Reading a minibinder interface on a Fido domain-containing protein

A methionine lies between an isoleucine and a leucine on a helix of the target, a Fido domain-containing protein from Bacilli. That helix, with neighbouring helices and loops, forms the site considered here for a 65-residue minibinder. All the structures and binding outcomes that follow come from computation, and none is a measurement.

Target sequence: MRYLTEPEIIMLNGLLIKKYSPMEPIGVVEPNSLNMSVELPKQVVFNQELYPSIPEKAGILYKNLVIKHCFANANKRTALASLGLFLKYNGWQLLAGNKDAEDFTVAIALDSNMALTTISNWIEKNSAMPKIR

Starting binder sequence: MSEKEKLVKELKKIFKKATGDSVSDEFLEAVKEDFSIKSLKEALPYVKKEPKKNLKTIKEFVESN

This is the structural model for those sequences.
Amino acid sequence: MRYLTEPEIIMLNGLLIKKYSPMEPIGVVEPNSLNMSVELPKQVVFNQELYPSIPEKAGILYKNLVIKHCFANANKRTALASLGLFLKYNGWQLLAGNKDAEDFTVAIALDSNMALTTISNWIEKNSAMPKIR
Amino acid sequence: MSEKEKLVKELKKIFKKATGDSVSDEFLEAVKEDFSIKSLKEALPYVKKEPKKNLKTIKEFVESN
């Protein structure tokens, strides 16, 4: 299992701002929220993973990067890019078109009460998975 | 060694010093594929300025203007 780190997400945010909105300020606004977003997918309680599947781990990372507003700018773009990279690290690939993925990211931002299962189901339906052996 | 390879090596070194953690070579390959030399150069100053510490300062500065 390969997880993204805070430095990786911070670097990704800065690069995305310079690529797409280079006049906007760069910075981490909520460092505790960023730390929690990175650590939540890893959580284990009584030897049981809190988020055992790849879609669940990806989903909680993605959701928190959208709603916790960790960065000064490009929070939605950073969240979507982090989702794609997390899936790729673990043998998955997000297949949603850019518009569809952006629309779903906005839907998460507009509904902070969206269930994780809604997000993880969307990820699973819109991703290529490793072959089952 | 290309200029892009030098830039991503510098990014890796700076993040390790700032955070105590390494970025992966897999992450750096994704960065090399997706980002231009210009974008990488423009991101370096924010990484060098201790990103966690800069967070509060940047927000306070923007709000005061």

Each candidate is made from the current lead, the best design so far, and compared with it. Substitutions are always in the binder, and target residues are identified as such.

1. D21 sits in a binder loop, and its contacts are unknown because the starting design has no reliable pose on the target. Should the D21M candidate be considered a predicted downgrade? Result: No, an upgrade, and it becomes the current lead. The binder now takes a defined pose, with M21 against target P7 and I10. These nonpolar side chains probably suit a flexible, oily methionine better than a charged aspartate, which is costly to remove from water.

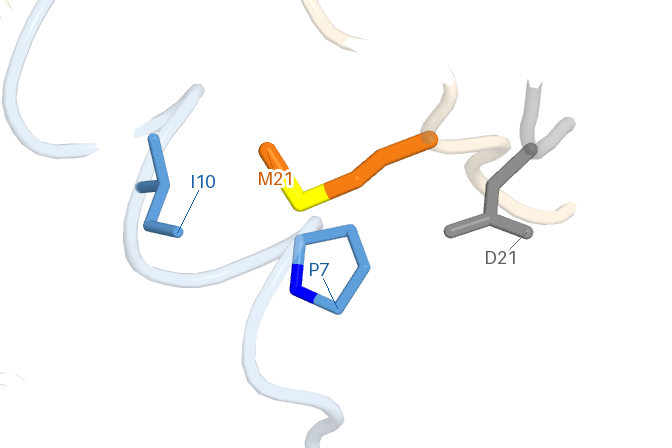
D21M beside target P7 and I10, with the old binder laid onto the new pose, the old side chain gray, the new one orange and target residues blue. In every panel, a dashed line is a polar contact in that particular model; the text follows the consensus of the predictions, so the two can differ.

2. V31 in binder helix 2 rests on target L15, while S39 in helix 3 grazes target K19. Is predicted binding preserved, improved or reduced following V31W and S39A together? Result: Greatly reduced, and the lead stands. The candidate has no dependable pose. Tryptophan may be too bulky for the space valine fills, although the effects of the two substitutions cannot be separated.

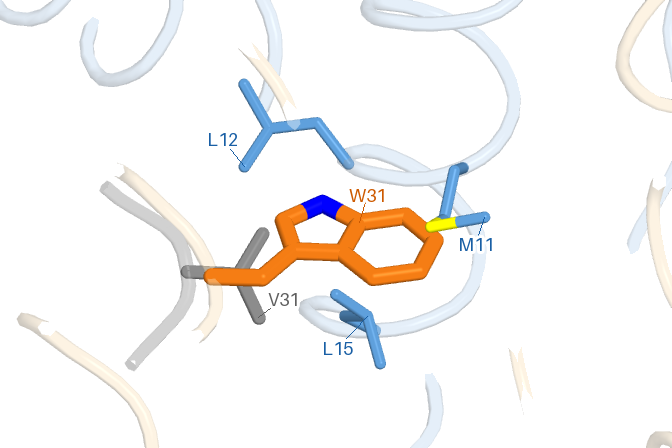
V31W laid onto the earlier design's pose, with target M11, L12 and L15.

3. I58 in binder helix 4 makes only glancing contact with target V28. How does I58L affect the computed favourability of binding? Result: It goes down, so I58 stays. The binder's placement becomes uncertain. Leucine has the same size as isoleucine but branches farther from the backbone, so shape may matter here, though so light a contact explains little.

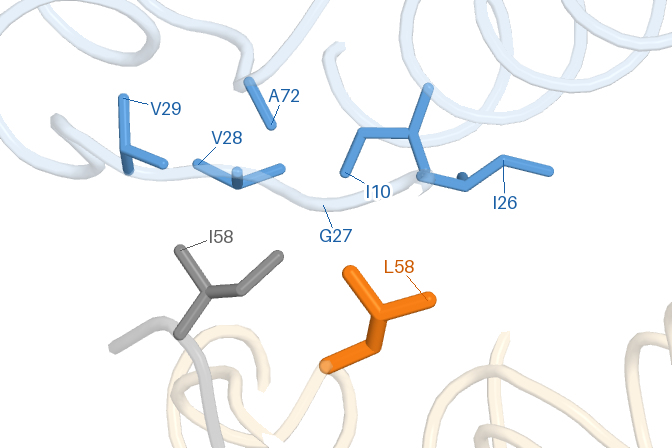
I58L laid onto the earlier design's pose, with nearby target residues including I10, I26 and V28.

4. E26 in binder helix 2 forms a salt bridge with target R2 and leans on target Y89. Weaker or stronger in prediction: the binder with E26R? Result: Much weaker, and E26 is retained. No convincing pose remains. Reversing the charge puts one arginine opposite another, which probably turns attraction into repulsion.

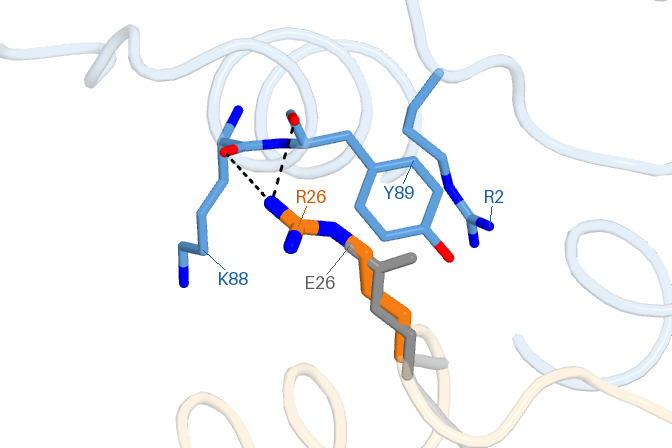
E26R with target R2, K88 and Y89.

5. A43 in binder helix 3 lies against target K18. Is the A43V candidate expected to be a downgrade from the current lead? Result: Yes, a large one, and it is set aside. The binder can no longer be placed with confidence. Valine's extra methyl groups may crowd a spot where alanine lets the helices approach closely.

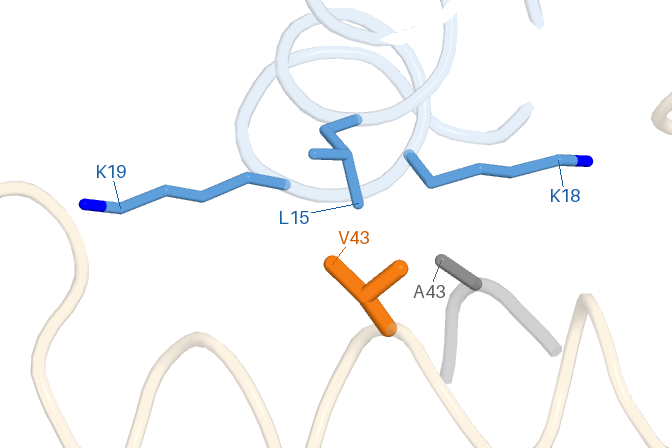
A43V with target L15, K18 and K19.

6. L55 in binder helix 4 has no consistent contact with the target. Does L55F preserve, improve or reduce modelled binding? Result: It reduces it, so L55 remains. F55 does reach target M11, and that gain does not explain the decline. The ring might disturb the binder's own packing, but in any case an added contact need not make a better design.

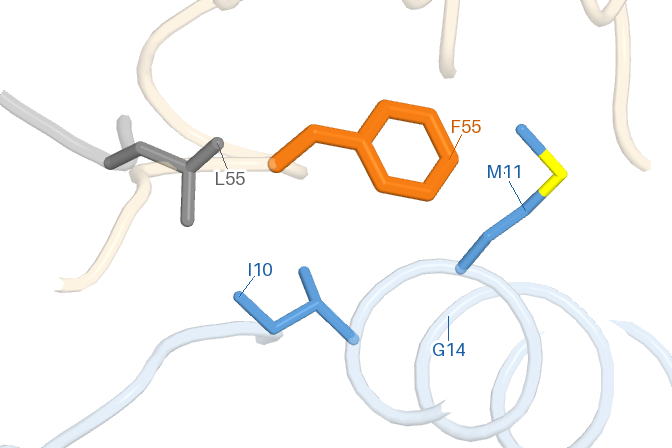
L55F with target I10, M11 and G14, the old binder laid onto the new pose.

7. M21 in the binder loop nestles against target P7 and I10. What does M21I do to the predicted favourability of binding? Result: It falls sharply, and M21 is kept. As with aspartate here, no reliable pose emerges. Being nonpolar is apparently not enough: methionine's long, unbranched chain may reach a surface that the shorter, stiffer isoleucine cannot.

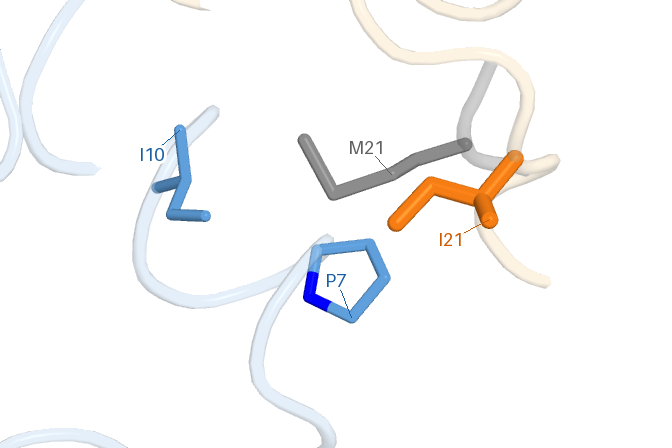
M21I with target P7 and I10.

8. N54 in binder helix 4 brushes target I26. Is the binder with N54K predicted to bind more weakly or more strongly? Result: More weakly, and the lead is unchanged. Its pose is uncertain. A long, charged lysine may fit poorly beside a nonpolar loop residue, but the faint original contact offers little evidence.

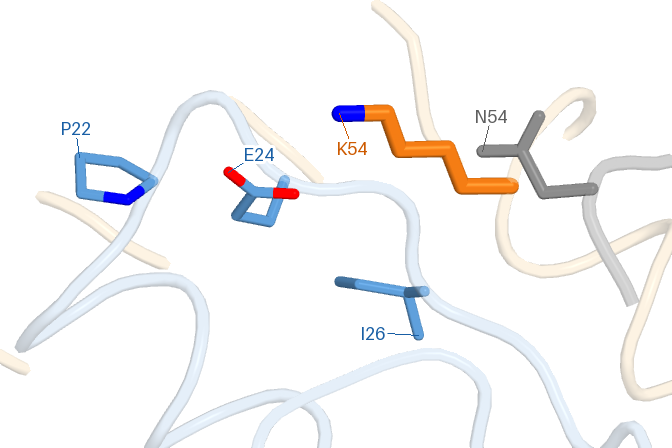
N54K with target P22, E24 and I26.

9. E60 in binder helix 4 makes no lasting contact with the target. Should E60L count as a downgrade in the predictions? Result: No, an upgrade, and it joins D21M in the current lead. L60 has no regular target partner either, so contacts do not account for the gain. Leucine favours helices and might steady this one.

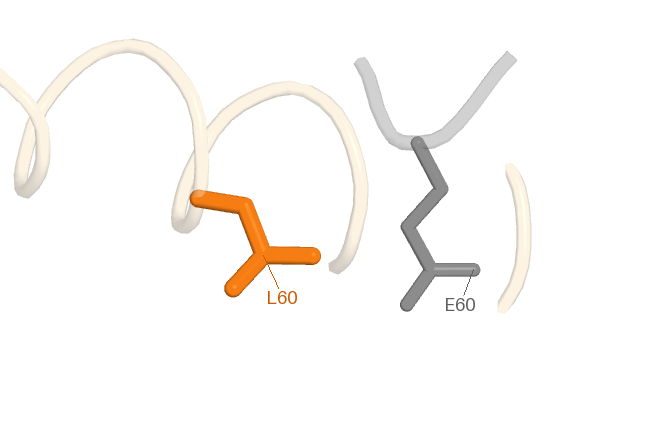
E60L, the old binder laid onto the new pose, with no target residue near enough to draw.

10. In this new lead, binder I58 sits against target I10. Is predicted binding preserved, improved or reduced when I58L is made in this setting? Result: Reduced, and isoleucine again stays. L58 only skims target V28 and V29. Binder S24 gains a backbone hydrogen bond to target E8, but binder Y46 leaves target I26. The altered branching probably seats this side of the binder less well against the target loop.

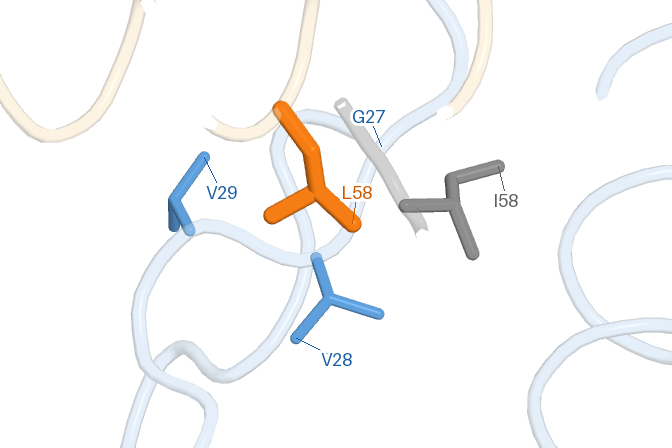
I58L with target G27, V28 and V29, the old binder laid onto the new pose.

11. D34 in binder helix 2 lightly touches target K19. How does the computed favourability of binding respond to D34N? Result: It drops steeply, and D34 is retained. The candidate finds no trustworthy pose. Asparagine keeps roughly the same shape but lacks the negative charge, which suggests that attraction to nearby target lysines helps even without a steady salt bridge.

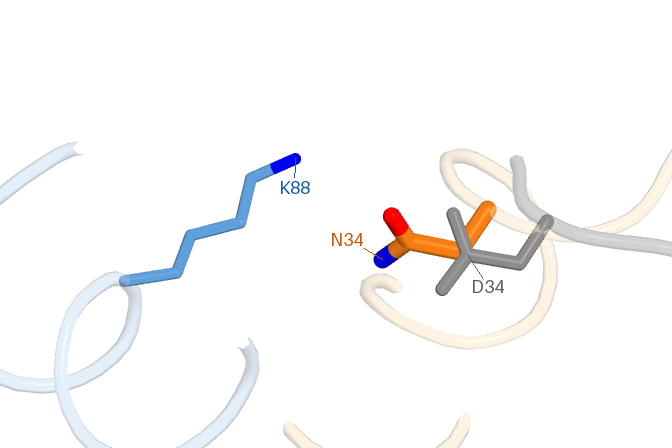
D34N with target K88.

12. In binder helix 3, S39 just reaches target K19, and V47 has no settled target contact. Weaker or stronger, as modelled: the binder with S39V and V47Y? Result: Stronger, and both substitutions enter the current lead. V39 presses against target K18 and K19, Y47 grazes target I10, M11 and G14, and binder A43 loses its contact with target K18. Valine plausibly suits the hydrocarbon stems of the lysines, but neither substitution can be credited alone.

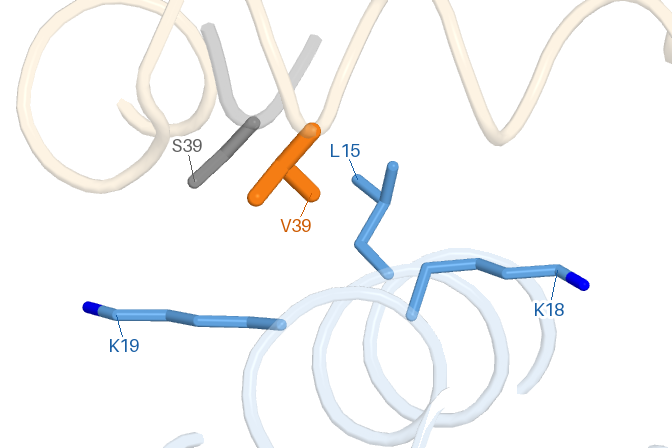
S39V with target L15, K18 and K19.

13. F35, in a binder loop, spreads across target L12, L15, L16 and K19, while V62 in helix 4 has no regular target partner. Is the candidate with F35L and V62E a predicted downgrade? Result: Yes, a severe one, and neither is carried forward. L35 retains only target L15, and E62 makes no stable target contact. Lost coverage of the leucine patch is a likely cause, though V62E may contribute.

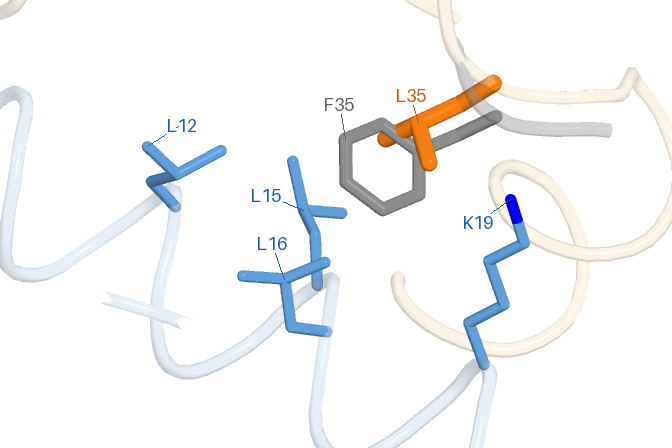
F35L with target L12, L15, L16 and K19.

14. Binder D34 brushes target K19, and binder F35 covers that lysine and the leucine patch. Do D34N and F35M together preserve, improve or reduce expected binding? Result: They reduce it, so the lead holds. M35 meets target L15 and L16 but not L12 or K19. New backbone hydrogen bonds link binder N34, S24 and F27 to target K19, E8 and Y89, respectively. These apparently fail to offset the missing ring, the missing charge or both.

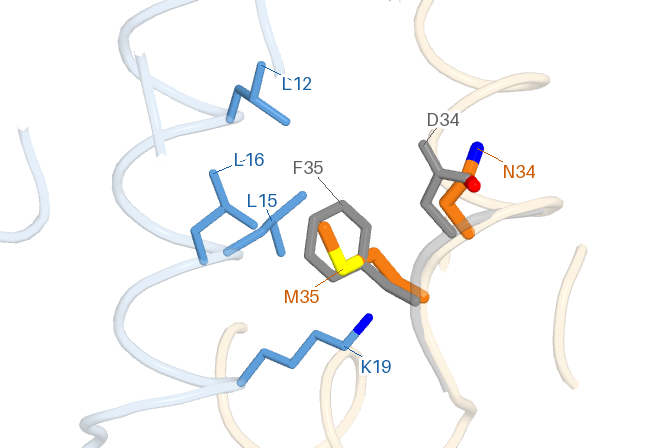
F35M and D34N with target L12, L15, L16 and K19.

15. E33 in binder helix 2 forms a salt bridge with target K88. How is the predicted favourability of binding affected by E33D? Result: It is essentially unaffected, and the lead keeps E33. The shorter D33 loses the bridge, while binder A30 gains a backbone hydrogen bond to target K88. Binder V31 shifts from target L15 to L85, binder F27 leaves target L12, and binder S24 loses its hydrogen bond to target E8. Either the bridge contributes little or the rearrangement compensates.

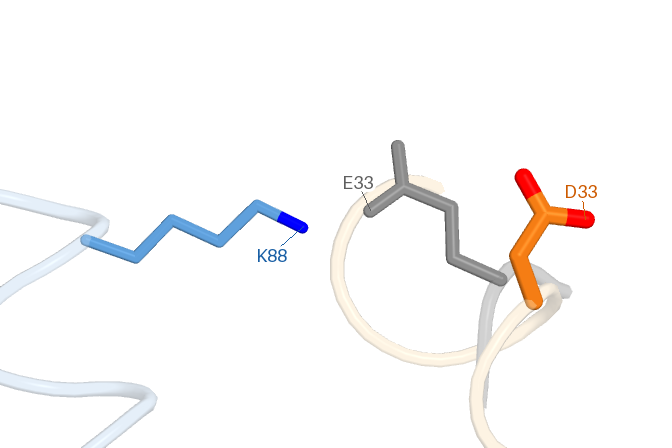
E33D with target K88.

16. The ring of binder F35 lies over target L12, L15, L16 and K19. Is computed binding weaker or stronger with F35A alone? Result: Far weaker, and F35 stays. A35 has no persistent target contact, and binder V39 loses target K18. Binder F27 gains a backbone hydrogen bond to target Y89, and binder F61 reaches target P31. This candidate isolates position 35, and suggests that such gains cannot replace a broad nonpolar side chain over the leucines.

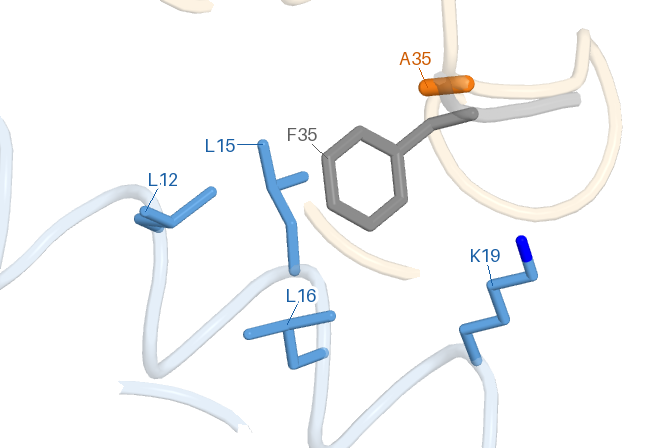
F35A with target L12, L15, L16 and K19.

17. L11 in binder helix 1 rests against target M11 and L15. Should L11I be considered a modelled downgrade? Result: Yes, by a wide margin, so leucine remains. Binder I11 keeps target M11 but loses L15. Branching next to the backbone may alter both the side chain's reach and its fit within the binder, so the lost contact need not be the whole cause.

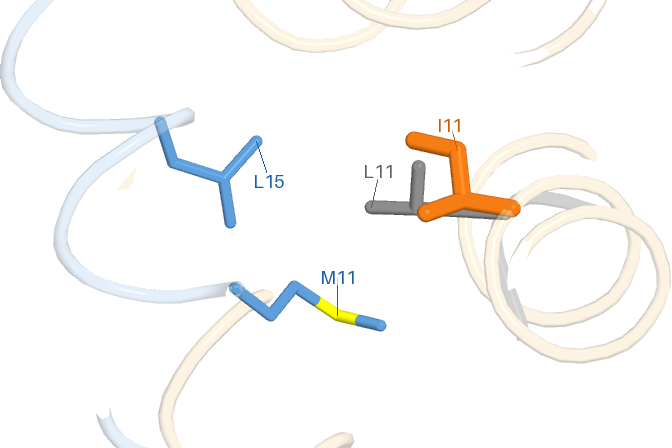
L11I with target M11 and L15.

18. P45 in binder helix 3 has no sustained contact with the target. Is predicted binding preserved, improved or reduced following P45E? Result: Improved, and this candidate becomes the current lead. E45 also lacks a steady target partner. Binder F27 gains a backbone hydrogen bond to target Y89, while binder L11 parts from target L15. Proline cannot donate a helical backbone hydrogen bond, so replacing it may help indirectly by making helix 3 more regular.

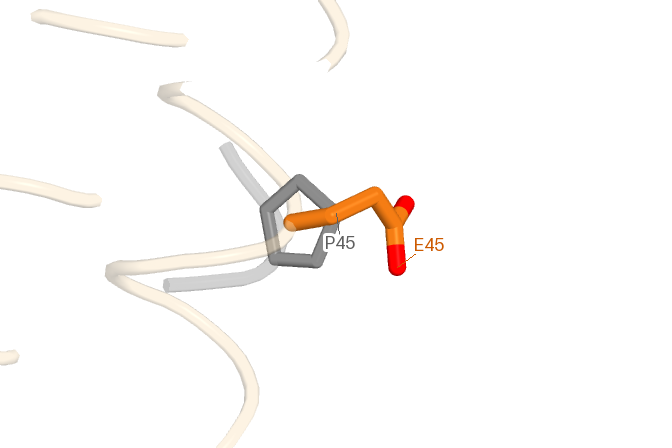
P45E, with no target residue near enough to draw.

19. V23, in a binder loop, fits against target P7, E8 and M11. What happens to the computed favourability of binding with V23Y? Result: It goes down, and V23 is kept. Y23 holds the same partners and adds a hydrogen bond to the backbone of target P7. Binder D34 gains a backbone hydrogen bond to target K19, and binder I58 and F61 meet target I10 and E6, respectively. However, binder F15 and M21 both lose target I10, and binder S24 loses its hydrogen bond to target E8. The large ring probably displaces well-seated neighbours.

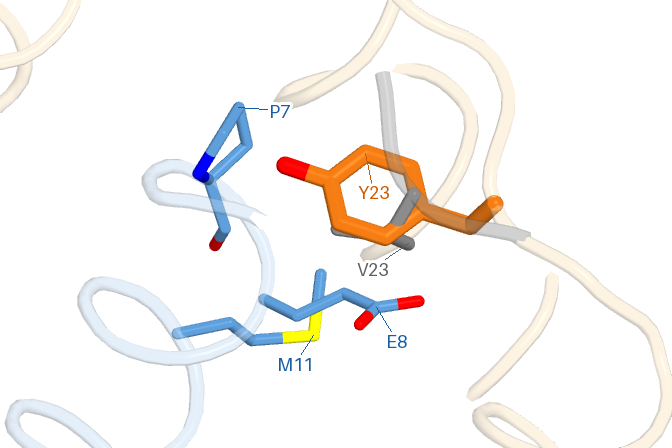
V23Y with target P7, E8 and M11.

The best design overall is candidate 18, which carries D21M, S39V, P45E, V47Y and E60L. It has a confidently modelled interface and is predicted to bind far better than the start.

Final binder sequence: MSEKEKLVKELKKIFKKATGMSVSDEFLEAVKEDFSIKVLKEALEYYKKEPKKNLKTIKLFVESN

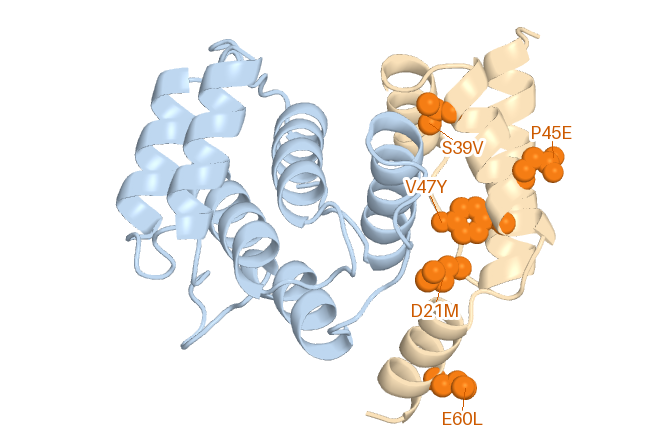
The whole final complex, with the target pale blue, the binder pale orange and side chains that differ from the start as orange spheres.

Against this target, the predictions favour closely fitted nonpolar side chains along the helix running from target P7 to K19. At one end, they prefer a flexible methionine at binder position 21 and a compact valine at 23. In the middle, binder L11, F15 and F27 surround target M11, and binder V31 meets target L15. At the other end, phenylalanine at binder position 35 covers the target leucines more fully than any alternative tried, while binder V39, E42 and Y46 lie against target K18. Binder I58 and F61 extend the interface to target V28, P31 and N32.

Around this core, the predictions favour negative charge at binder position 26, opposite target R2, and at 34, near the target lysines. Binder S24 adds hydrogen bonds to target R2 and E8, whereas the salt bridge from binder E33 appears dispensable. Positions without steady target contacts also count, with glutamate preferred to proline at 45 and leucine to glutamate at 60.

The predictions argue against reversing the charge at binder position 26 or removing it at 34, adding bulk at 23, 43, 55 and possibly 31, placing lysine at 54, and shrinking F35. Even exchanging leucine and isoleucine at 11 or 58 is computed to be costly, so a side chain's shape deserves as much attention as its hydrophobicity.